# Shaping a nanobody against a Tox-PL-2 domain protein

The starting design is a 124-residue nanobody that meets its target mainly through the CDR2 and CDR3 loops, with help from CDR1. The target is a Tox-PL-2 domain-containing protein from Scytonema hofmannii, possibly just one domain of it.

Target sequence: MSDIVNSFKPNNNLKCVECAQKIEDYLKEKNIRGERVELNTPRLTPYDDNIYDDSLPQGSDAISENGHHRGIEITVNGERKVFDNHHPDGVPTEQWKNNLVFDSKIRLGAIFIEERYRF

Starting nanobody: QVQLQESGGGLEQAGDSLRLSCAASGLTFSNYRIGWFRQAPGKEREFVAYILRSGALSYYTNSVKGRFTISRDNAKNTVYLQMNSLKPEDTAVYYCARIKDLNGILSVSSADYWGQGTQVTVSS

Predicted structure:
């Protein structure tokens, strides 16, 4: 898991789809069940194409410029965690969503459009 | 235990500038979301400014846009509020606060821990 994510870390902004697919394929090979969680901004403002991850270090850029981000959710020791291209060790799912910021979330109280795909 | 301490408040004239500081004690400052709020006399406490922990983006209440600038120095465990072109309407106690979540419009309910506050008074 973390080796897959770590292969994307340098310059891995905007590569969430490719990373999530590799994690999903790895888990399927290991017969580990999970969900791909896909988030889209509702695009209520022109700036909603930019998604930021508030857990990332100072100087980090947007993690998405097309209003879309995704990760892989599995249960680890009874806790639901999401793995994405920036989080090789996983993040509790609610913390992961809390850390993700787009313009209309903060300005208008908008929420992500969330879709989940079981595997 | 982490504490938030505001400083830099005072009496200013309209048009002046003032910089507030919010110092946090603790080794985990980089994990804290810190925002500025204010409470004018007779009014409810309101959101003023927030900066992402990364520094990539800042948010301001409309009445201060273009005049106030929030910044964050993780090495000094401090969040700043640079207030330029002060107006009498900016008179308030200014609080820094830890933001517990980013699940909507930033408001008083977003904060779970508050500093003691620093008074800013702007005379015409």
């Amino acid at each position: 898991m973390s080796d897959i994510v770590n292969s994307f870390k340098p310059n891995n902004n905007l590569k969430c789809v490719e990373c999530a697919q590799k994690i999903e394929d790895y888990l399927k090979e290991k017969n580990i069940r999970g969900e791909r969680v896909e988030l889209n901004t509702p695009r209520l403002t022109p700036y909603d194409d930019n998604i930021y991850d508030d857990s990332l270090p100072q100087g980090s850029d947007a993690i998405s410029e097309n209003g879309h981000h995704r990760g892989i959710e599995i249960t680890v020791n009874g806790e639901r965690k999401v793995f994405d291209n920036h989080h090789p060790d996983g993040v509790p799912t609610e913390q992961w969503k809390n850390n993700l910021v787009f313009d209309s979330k903060i300005r208008l109280g908008a929420i992500f459009i969330e879709e989940r795909y079981r595997f | 235990q982490v504490q938030l301490q505001e400083s830099g408040g005072g009496l200013e004239q309209a048009g002046d500038s003032l910089r507030l500081s919010c110092a946090a004690s603790g080794l985990t400052f980089s994990n804290y979301r810190i925002g500025w709020f204010r409470q004018a006399p007779g009014k409810e406490r309101e959101f003023v400014a927030y900066i992402l922990r990364s520094g990539a983006l800042s948010y301001y209440t409309n009445s201060v846009k273009g005049r106030f600038t929030i910044s964050r120095d993780n090495a000094k465990n401090t969040v700043y509020l640079q207030m330029n072109s002060l107006k009498p309407e900016d008179t308030a106690v200014y609080y820094c606060a830890r933001i517990k979540d980013l699940n909507g419009i930033l408001s008083v309910s977003s904060a779970d821990y508050w500093g003691q506050g620093t008074q800013v008074t702007v005379s015409s």

Numbering runs sequentially along each chain, without an antibody scheme. All structures and binding outcomes here are computed, and none has been measured.

The binder's Arg33, Tyr50 and Arg53 gather around Asp54 in a target loop, while its Leu52, Ala56 and Leu57 rest on the target's Tyr52. Its Tyr59 and CDR3 cover a mostly helical stretch from target Asn98 to Gly109. Every change is made to the binder, starting from the current lead, the best design so far.

## Design 1: phenylalanine in place of Leu52 and Tyr59, valine in place of Leu57

What follows from reshaping three CDR2 side chains?

Result: A predicted loss, with no reliable binding pose. Leu52 had nestled among target Tyr52, Asp54 and Val101, Leu57 against Tyr52, and Tyr59 against Val101 and Ile106. A ring may crowd position 52, but the new contacts are unknown.

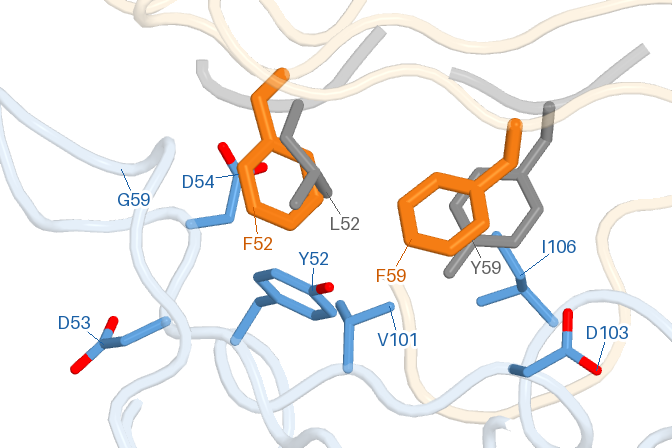
Phenylalanine in place of Leu52 and Tyr59 near target Tyr52, Val101 and Ile106, with old side chains gray, new ones orange and target residues blue. Only one of the repeated predictions is pictured each time, with dashes for its possible hydrogen bonds; only those that persist from model to model count as bonds in the text.

## Design 2: alanine in place of Leu52, valine in place of Arg53, leucine in place of Ala56

How does CDR2 fare with its bulk redistributed?

Result: The predicted loss is large, and the pose is uncertain. Valine cannot reproduce Arg53's salt bridge to target Asp54. Alanine offers less packing surface than Leu52, while leucine needs more room beside target Tyr52.

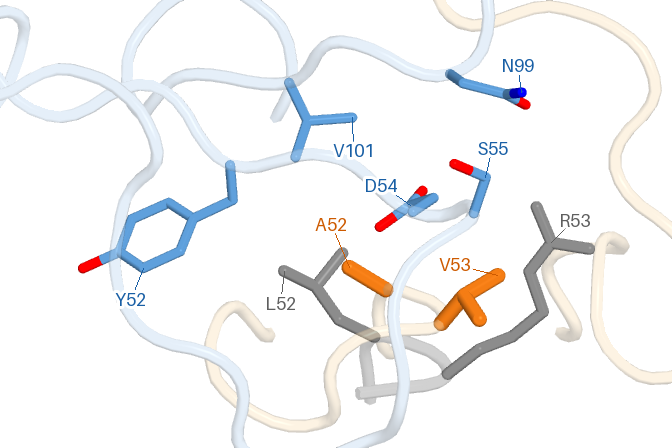
Valine in place of Arg53 and alanine in place of Leu52, near target Tyr52, Asp54 and Val101.

## Design 3: glutamine in place of Tyr50, phenylalanine in place of Leu52

Can CDR2 give up one ring and take on another?

Result: This brings a large predicted loss and no dependable pose. Tyr50 had hydrogen-bonded to target Asp54. Glutamine could do likewise in principle, but it is shorter and arrives alongside a bulkier residue 52.

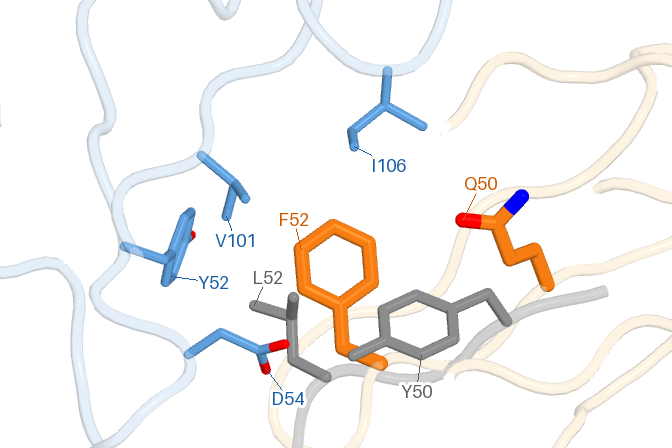
Phenylalanine in place of Leu52 and glutamine in place of Tyr50, near target Asp54 and Val101.

## Design 4: phenylalanine in place of Tyr50, tyrosine in place of Leu52, threonine in place of Arg53

What does a more aromatic, less charged CDR2 do?

Result: A large loss is predicted, with no trustworthy placement. The hydroxyl and the positive charge that engaged target Asp54 both disappear, and the neighbouring leucine becomes a ring. Any of these could contribute.

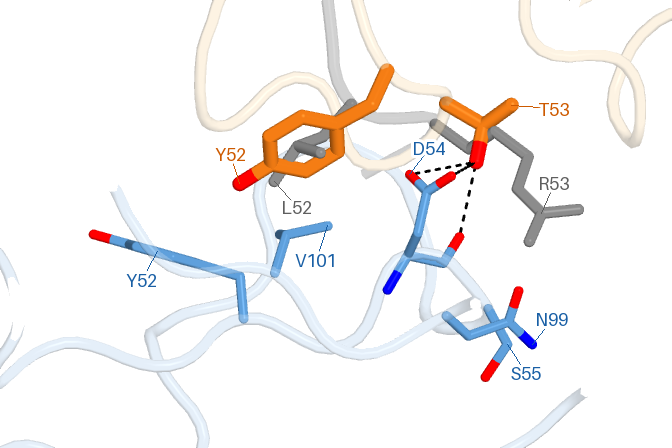
Threonine in place of Arg53 and tyrosine in place of Leu52, near target Tyr52 and Asp54.

## Design 5: asparagine in place of Ser54, threonine in place of Ser58, proline in place of Ile105

What comes of two polar CDR2 changes and a CDR3 proline?

Result: A large predicted gain makes this the current lead. Ser54 had a backbone hydrogen bond with target Gly59. Asparagine instead lies against target Asp54 and bonds to the target's Leu56 backbone. Proline keeps isoleucine's contacts with target Leu108 and Gly109 and may stiffen CDR3, while position 58 still has no lasting contact. The binder's Tyr50 loses its hydrogen bond. No change can be credited alone.

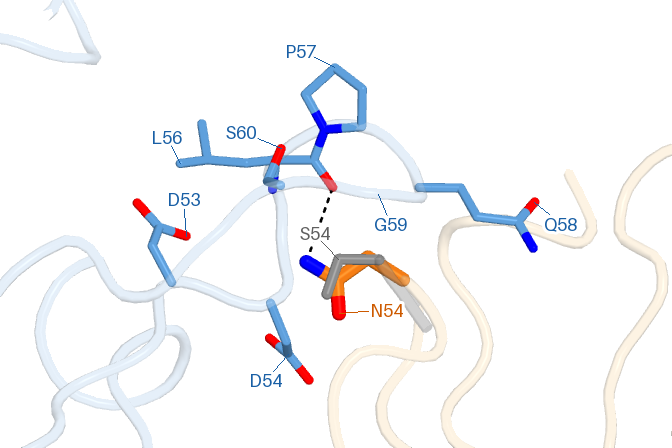
Asparagine in place of Ser54, beside target Asp54, Leu56 and Gly59.

## Design 6: tyrosine in place of Leu52, isoleucine in place of Leu102

Can a leucine in each of CDR2 and CDR3 be exchanged?

Result: The design shows a large predicted loss and finds no convincing pose. Leu52 had touched target Asp54 and Val101, and Leu102 target Ile106. Isoleucine only alters the branching, so tyrosine's bulk seems the likelier cause.

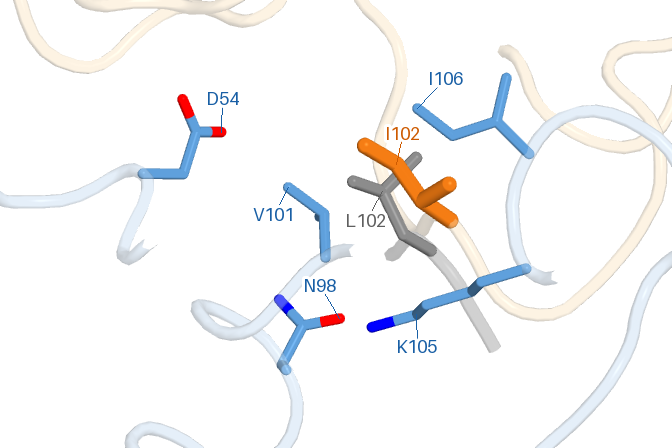
Isoleucine in place of Leu102, near target Val101, Lys105 and Ile106.

## Design 7: histidine in place of Arg33, tyrosine in place of Leu52 and Leu57

How do three new rings suit CDR1 and CDR2?

Result: They give a large predicted loss, leaving the pose unresolved. Arg33 had formed a salt bridge with target Asp54 and bonded to the target's Asn98 backbone. Shorter, mostly neutral histidine is unlikely to do both. The tyrosines also enlarge side chains that met target Val101 and Tyr52.

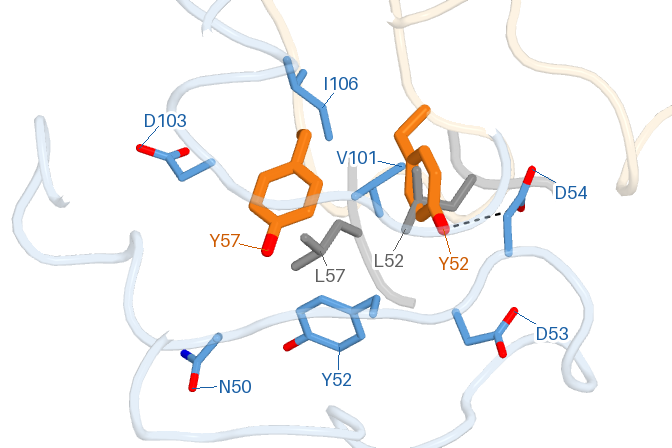
Tyrosine in place of Leu52 and Leu57, near target Tyr52, Asp54 and Val101.

## Design 8: arginine in place of Gly104, threonine in place of Leu106

What happens when CDR3 becomes more polar?

Result: Prediction points to a large loss. Old and new residues alike only graze the target, around its Gly109 and Ile106, so contacts explain little. The loop may depend on glycine's flexibility or leucine's hydrophobic bulk.

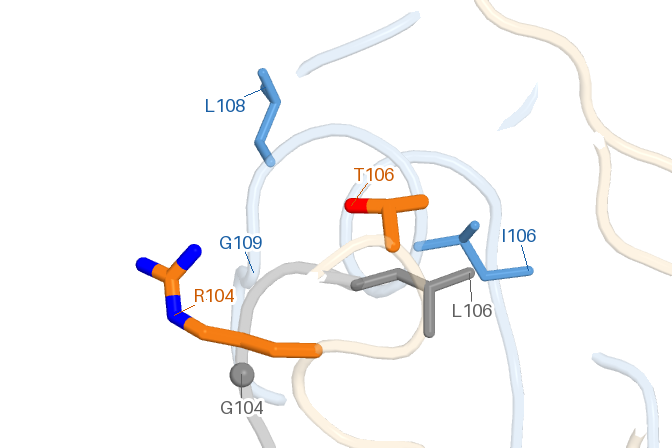
Arginine in place of Gly104 and threonine in place of Leu106, near target Ile106, Leu108 and Gly109.

## Design 9: phenylalanine in place of Tyr50, leucine in place of Asp101

And if CDR2 and CDR3 each shed a polar group?

Result: A predicted gain, and both changes enter the lead. Tyr50 was only brushing target Asp54, whereas phenylalanine settles against target Ile106, a good hydrophobic match. Asp101 had skimmed target Asn98, and leucine makes no lasting contact. The binder's Tyr59 also gains a hydrogen bond to target Asp103. Phe50 appeared in Design 4 too, so that loss probably owed more to its companions.

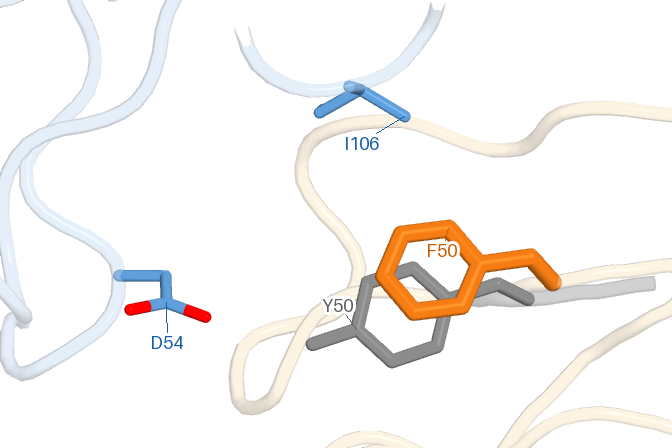
Phenylalanine in place of Tyr50, near target Asp54 and Ile106.

## Design 10: serine in place of Tyr59, leucine in place of Gly104

What if one side chain shrinks in CDR2 while another grows in CDR3?

Result: The pair yields a large predicted loss. Tyr59 had bonded to target Asp103 and lain against Ile106 and Arg107. Serine loses the bond and scarcely reaches the other two. Leucine, like glycine, hardly meets the target, so it offers no visible compensation.

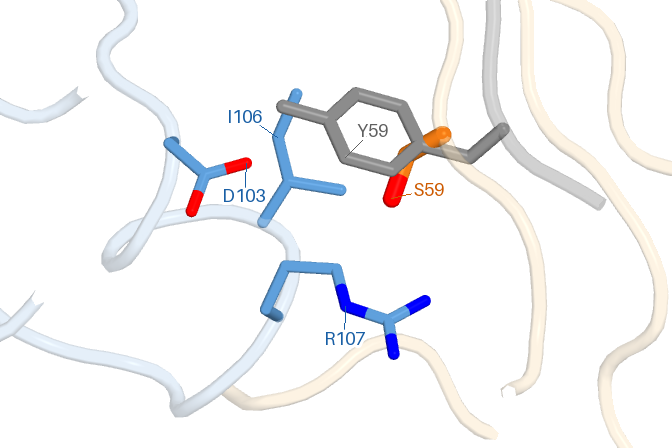
Serine in place of Tyr59, near target Asp103, Ile106 and Arg107.

## Design 11: lysine in place of Leu57 and Leu102

How does the binder take two more positive charges?

Result: The lead passes to this design with a predicted gain. Lys57 rests on target Tyr52 as leucine did, plausibly through its hydrocarbon stem. Lys102 gives up leucine's contact with target Lys105, but the binder's Leu101 now meets target Lys105 and Ile106. That repacking may help, although Tyr59 loses its contacts with target Asp103 and Arg107.

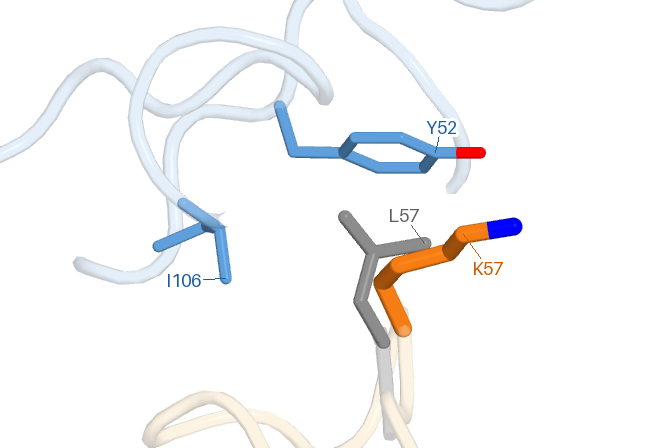
Lysine in place of Leu57, near target Tyr52 and Ile106.

## Design 12: leucine in place of Lys57, isoleucine in place of Leu106, alanine in place of Ser109

What do three nonpolar choices across CDR2 and CDR3 bring?

Result: They bring a predicted loss. Position 57 keeps its contact with target Tyr52, and position 109 stays out of steady contact. Leu106 had both packing and a backbone hydrogen bond with target Ile106, which the new isoleucine only grazes. That may outweigh Tyr59's restored contacts.

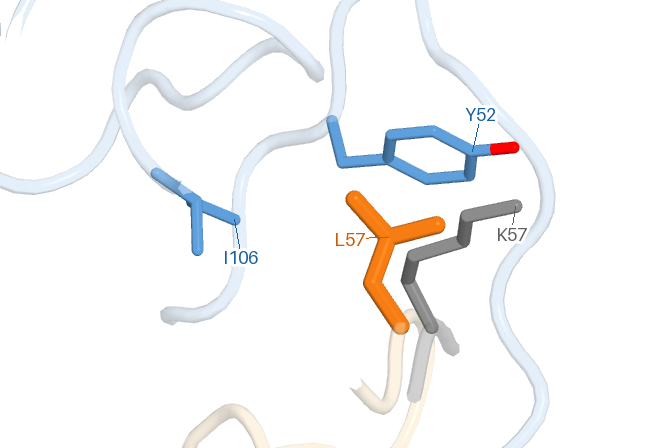
Leucine in place of Lys57, near target Tyr52 and Ile106.

## Design 13: leucine in place of Phe29 and Lys57, isoleucine in place of Leu106

Do the same changes at 57 and 106 behave differently with a CDR1 partner?

Result: A loss is again predicted. Neither residue at 29 holds a target contact, and position 57 still meets target Tyr52. Position 106 once more slips from target Ile106, and the binder's Leu101 leaves target Lys105, suggesting a looser CDR3.

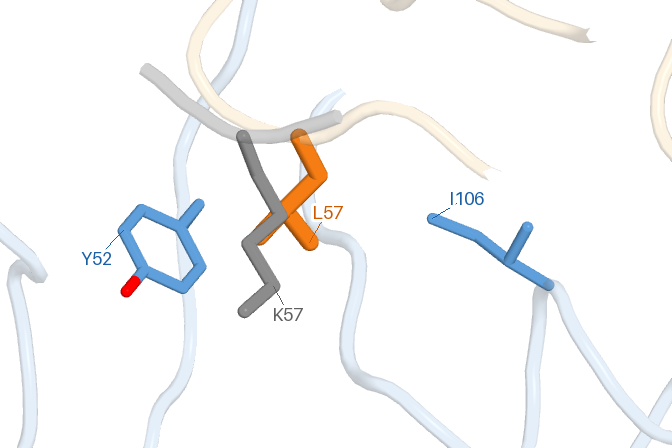
Leucine in place of Lys57, beside target Tyr52 and Ile106.

## Design 14: methionine in place of Ile34, lysine in place of Arg53, leucine in place of Lys57

Can one basic residue stand in for another amid these CDR1 and CDR2 changes?

Result: Here the predicted loss is large. Lys53 keeps hydrogen bonds to target Asp54 and Asn99 but loses the Asp54 salt bridge and contact with target Ser55. Arginine's broad, forked tip probably matters beyond its charge. Position 34 has no steady contact either way, Leu57 stays on target Tyr52, and CDR3 loses its backbone bond to target Ile106.

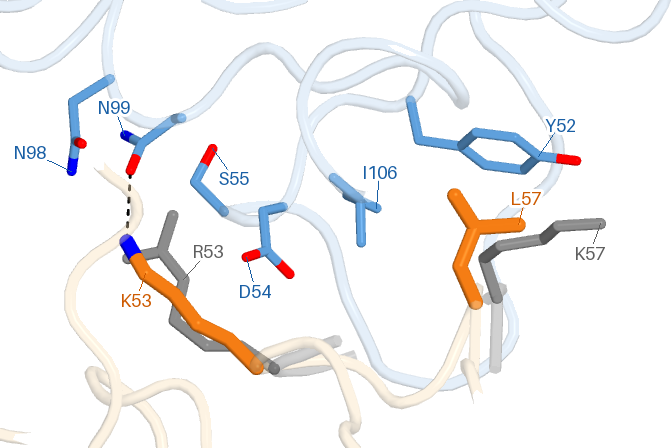
Lysine in place of Arg53 and leucine in place of Lys57, near target Tyr52, Asp54 and Asn99.

## Design 15: leucine in place of Lys57, aspartate in place of Lys100, isoleucine in place of Leu106

How do the changes at 57 and 106 fare with a charge reversal in CDR3?

Result: A predicted gain carries all three into the lead. Leu57 stays on target Tyr52, and this time the binder's Ile106 keeps both packing and the backbone bond with target Ile106. Its Tyr59 regains target Asp103 and Arg107. Position 100 has no steady contact before or after, yet comparison with Designs 12 and 13 suggests that aspartate helps indirectly, perhaps through loop shape or charge near target Lys105 and Arg107.

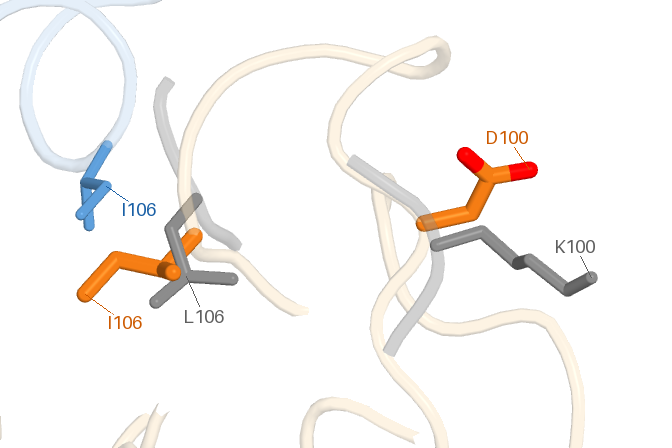
Isoleucine in place of Leu106 and aspartate in place of Lys100, with target Ile106.

## The best design

Design 15 is the best overall, with a large predicted gain over the start and a confidently modelled interface. It carries Phe50, Asn54, Thr58, Asp100, Leu101, Lys102, Pro105 and Ile106.

Final nanobody: QVQLQESGGGLEQAGDSLRLSCAASGLTFSNYRIGWFRQAPGKEREFVAFILRNGALTYYTNSVKGRFTISRDNAKNTVYLQMNSLKPEDTAVYYCARIDLKNGPISVSSADYWGQGTQVTVSS

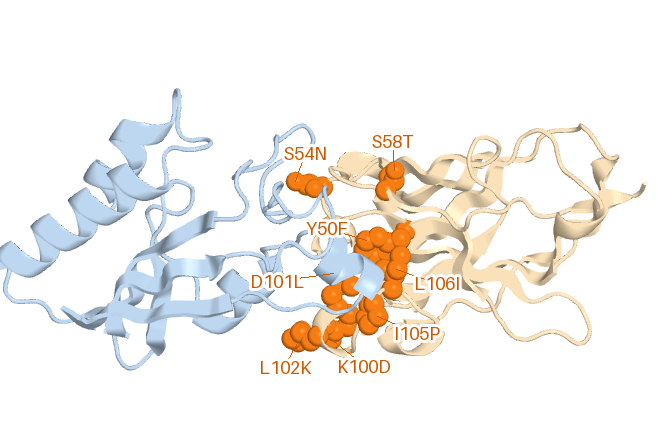
The whole final complex, with the target pale blue, the binder pale orange and side chains that differ from the start as orange spheres.

## What this target wants

The predictions favor arginines at binder positions 33 and 53 to pair with target Asp54 and bond to Asn98 and Asn99. Beside them, they favor the binder's Leu52 against target Val101 and its Asn54 reaching the target's Leu56 backbone. Target Tyr52 accepts either leucine or lysine at binder position 57.

Target Ile106 draws a hydrophobic cluster of the binder's Phe50, Tyr59, Leu101 and leucine or isoleucine at 106. Tyr59 also supplies a hydroxyl to target Asp103, while the binder's Pro105 covers target Arg107 to Gly109.

The predictions argue against rings or alanine at binder position 52, replacing either arginine, shrinking Tyr59 or enlarging Gly104. These changes always came with others, so each warning remains an inference.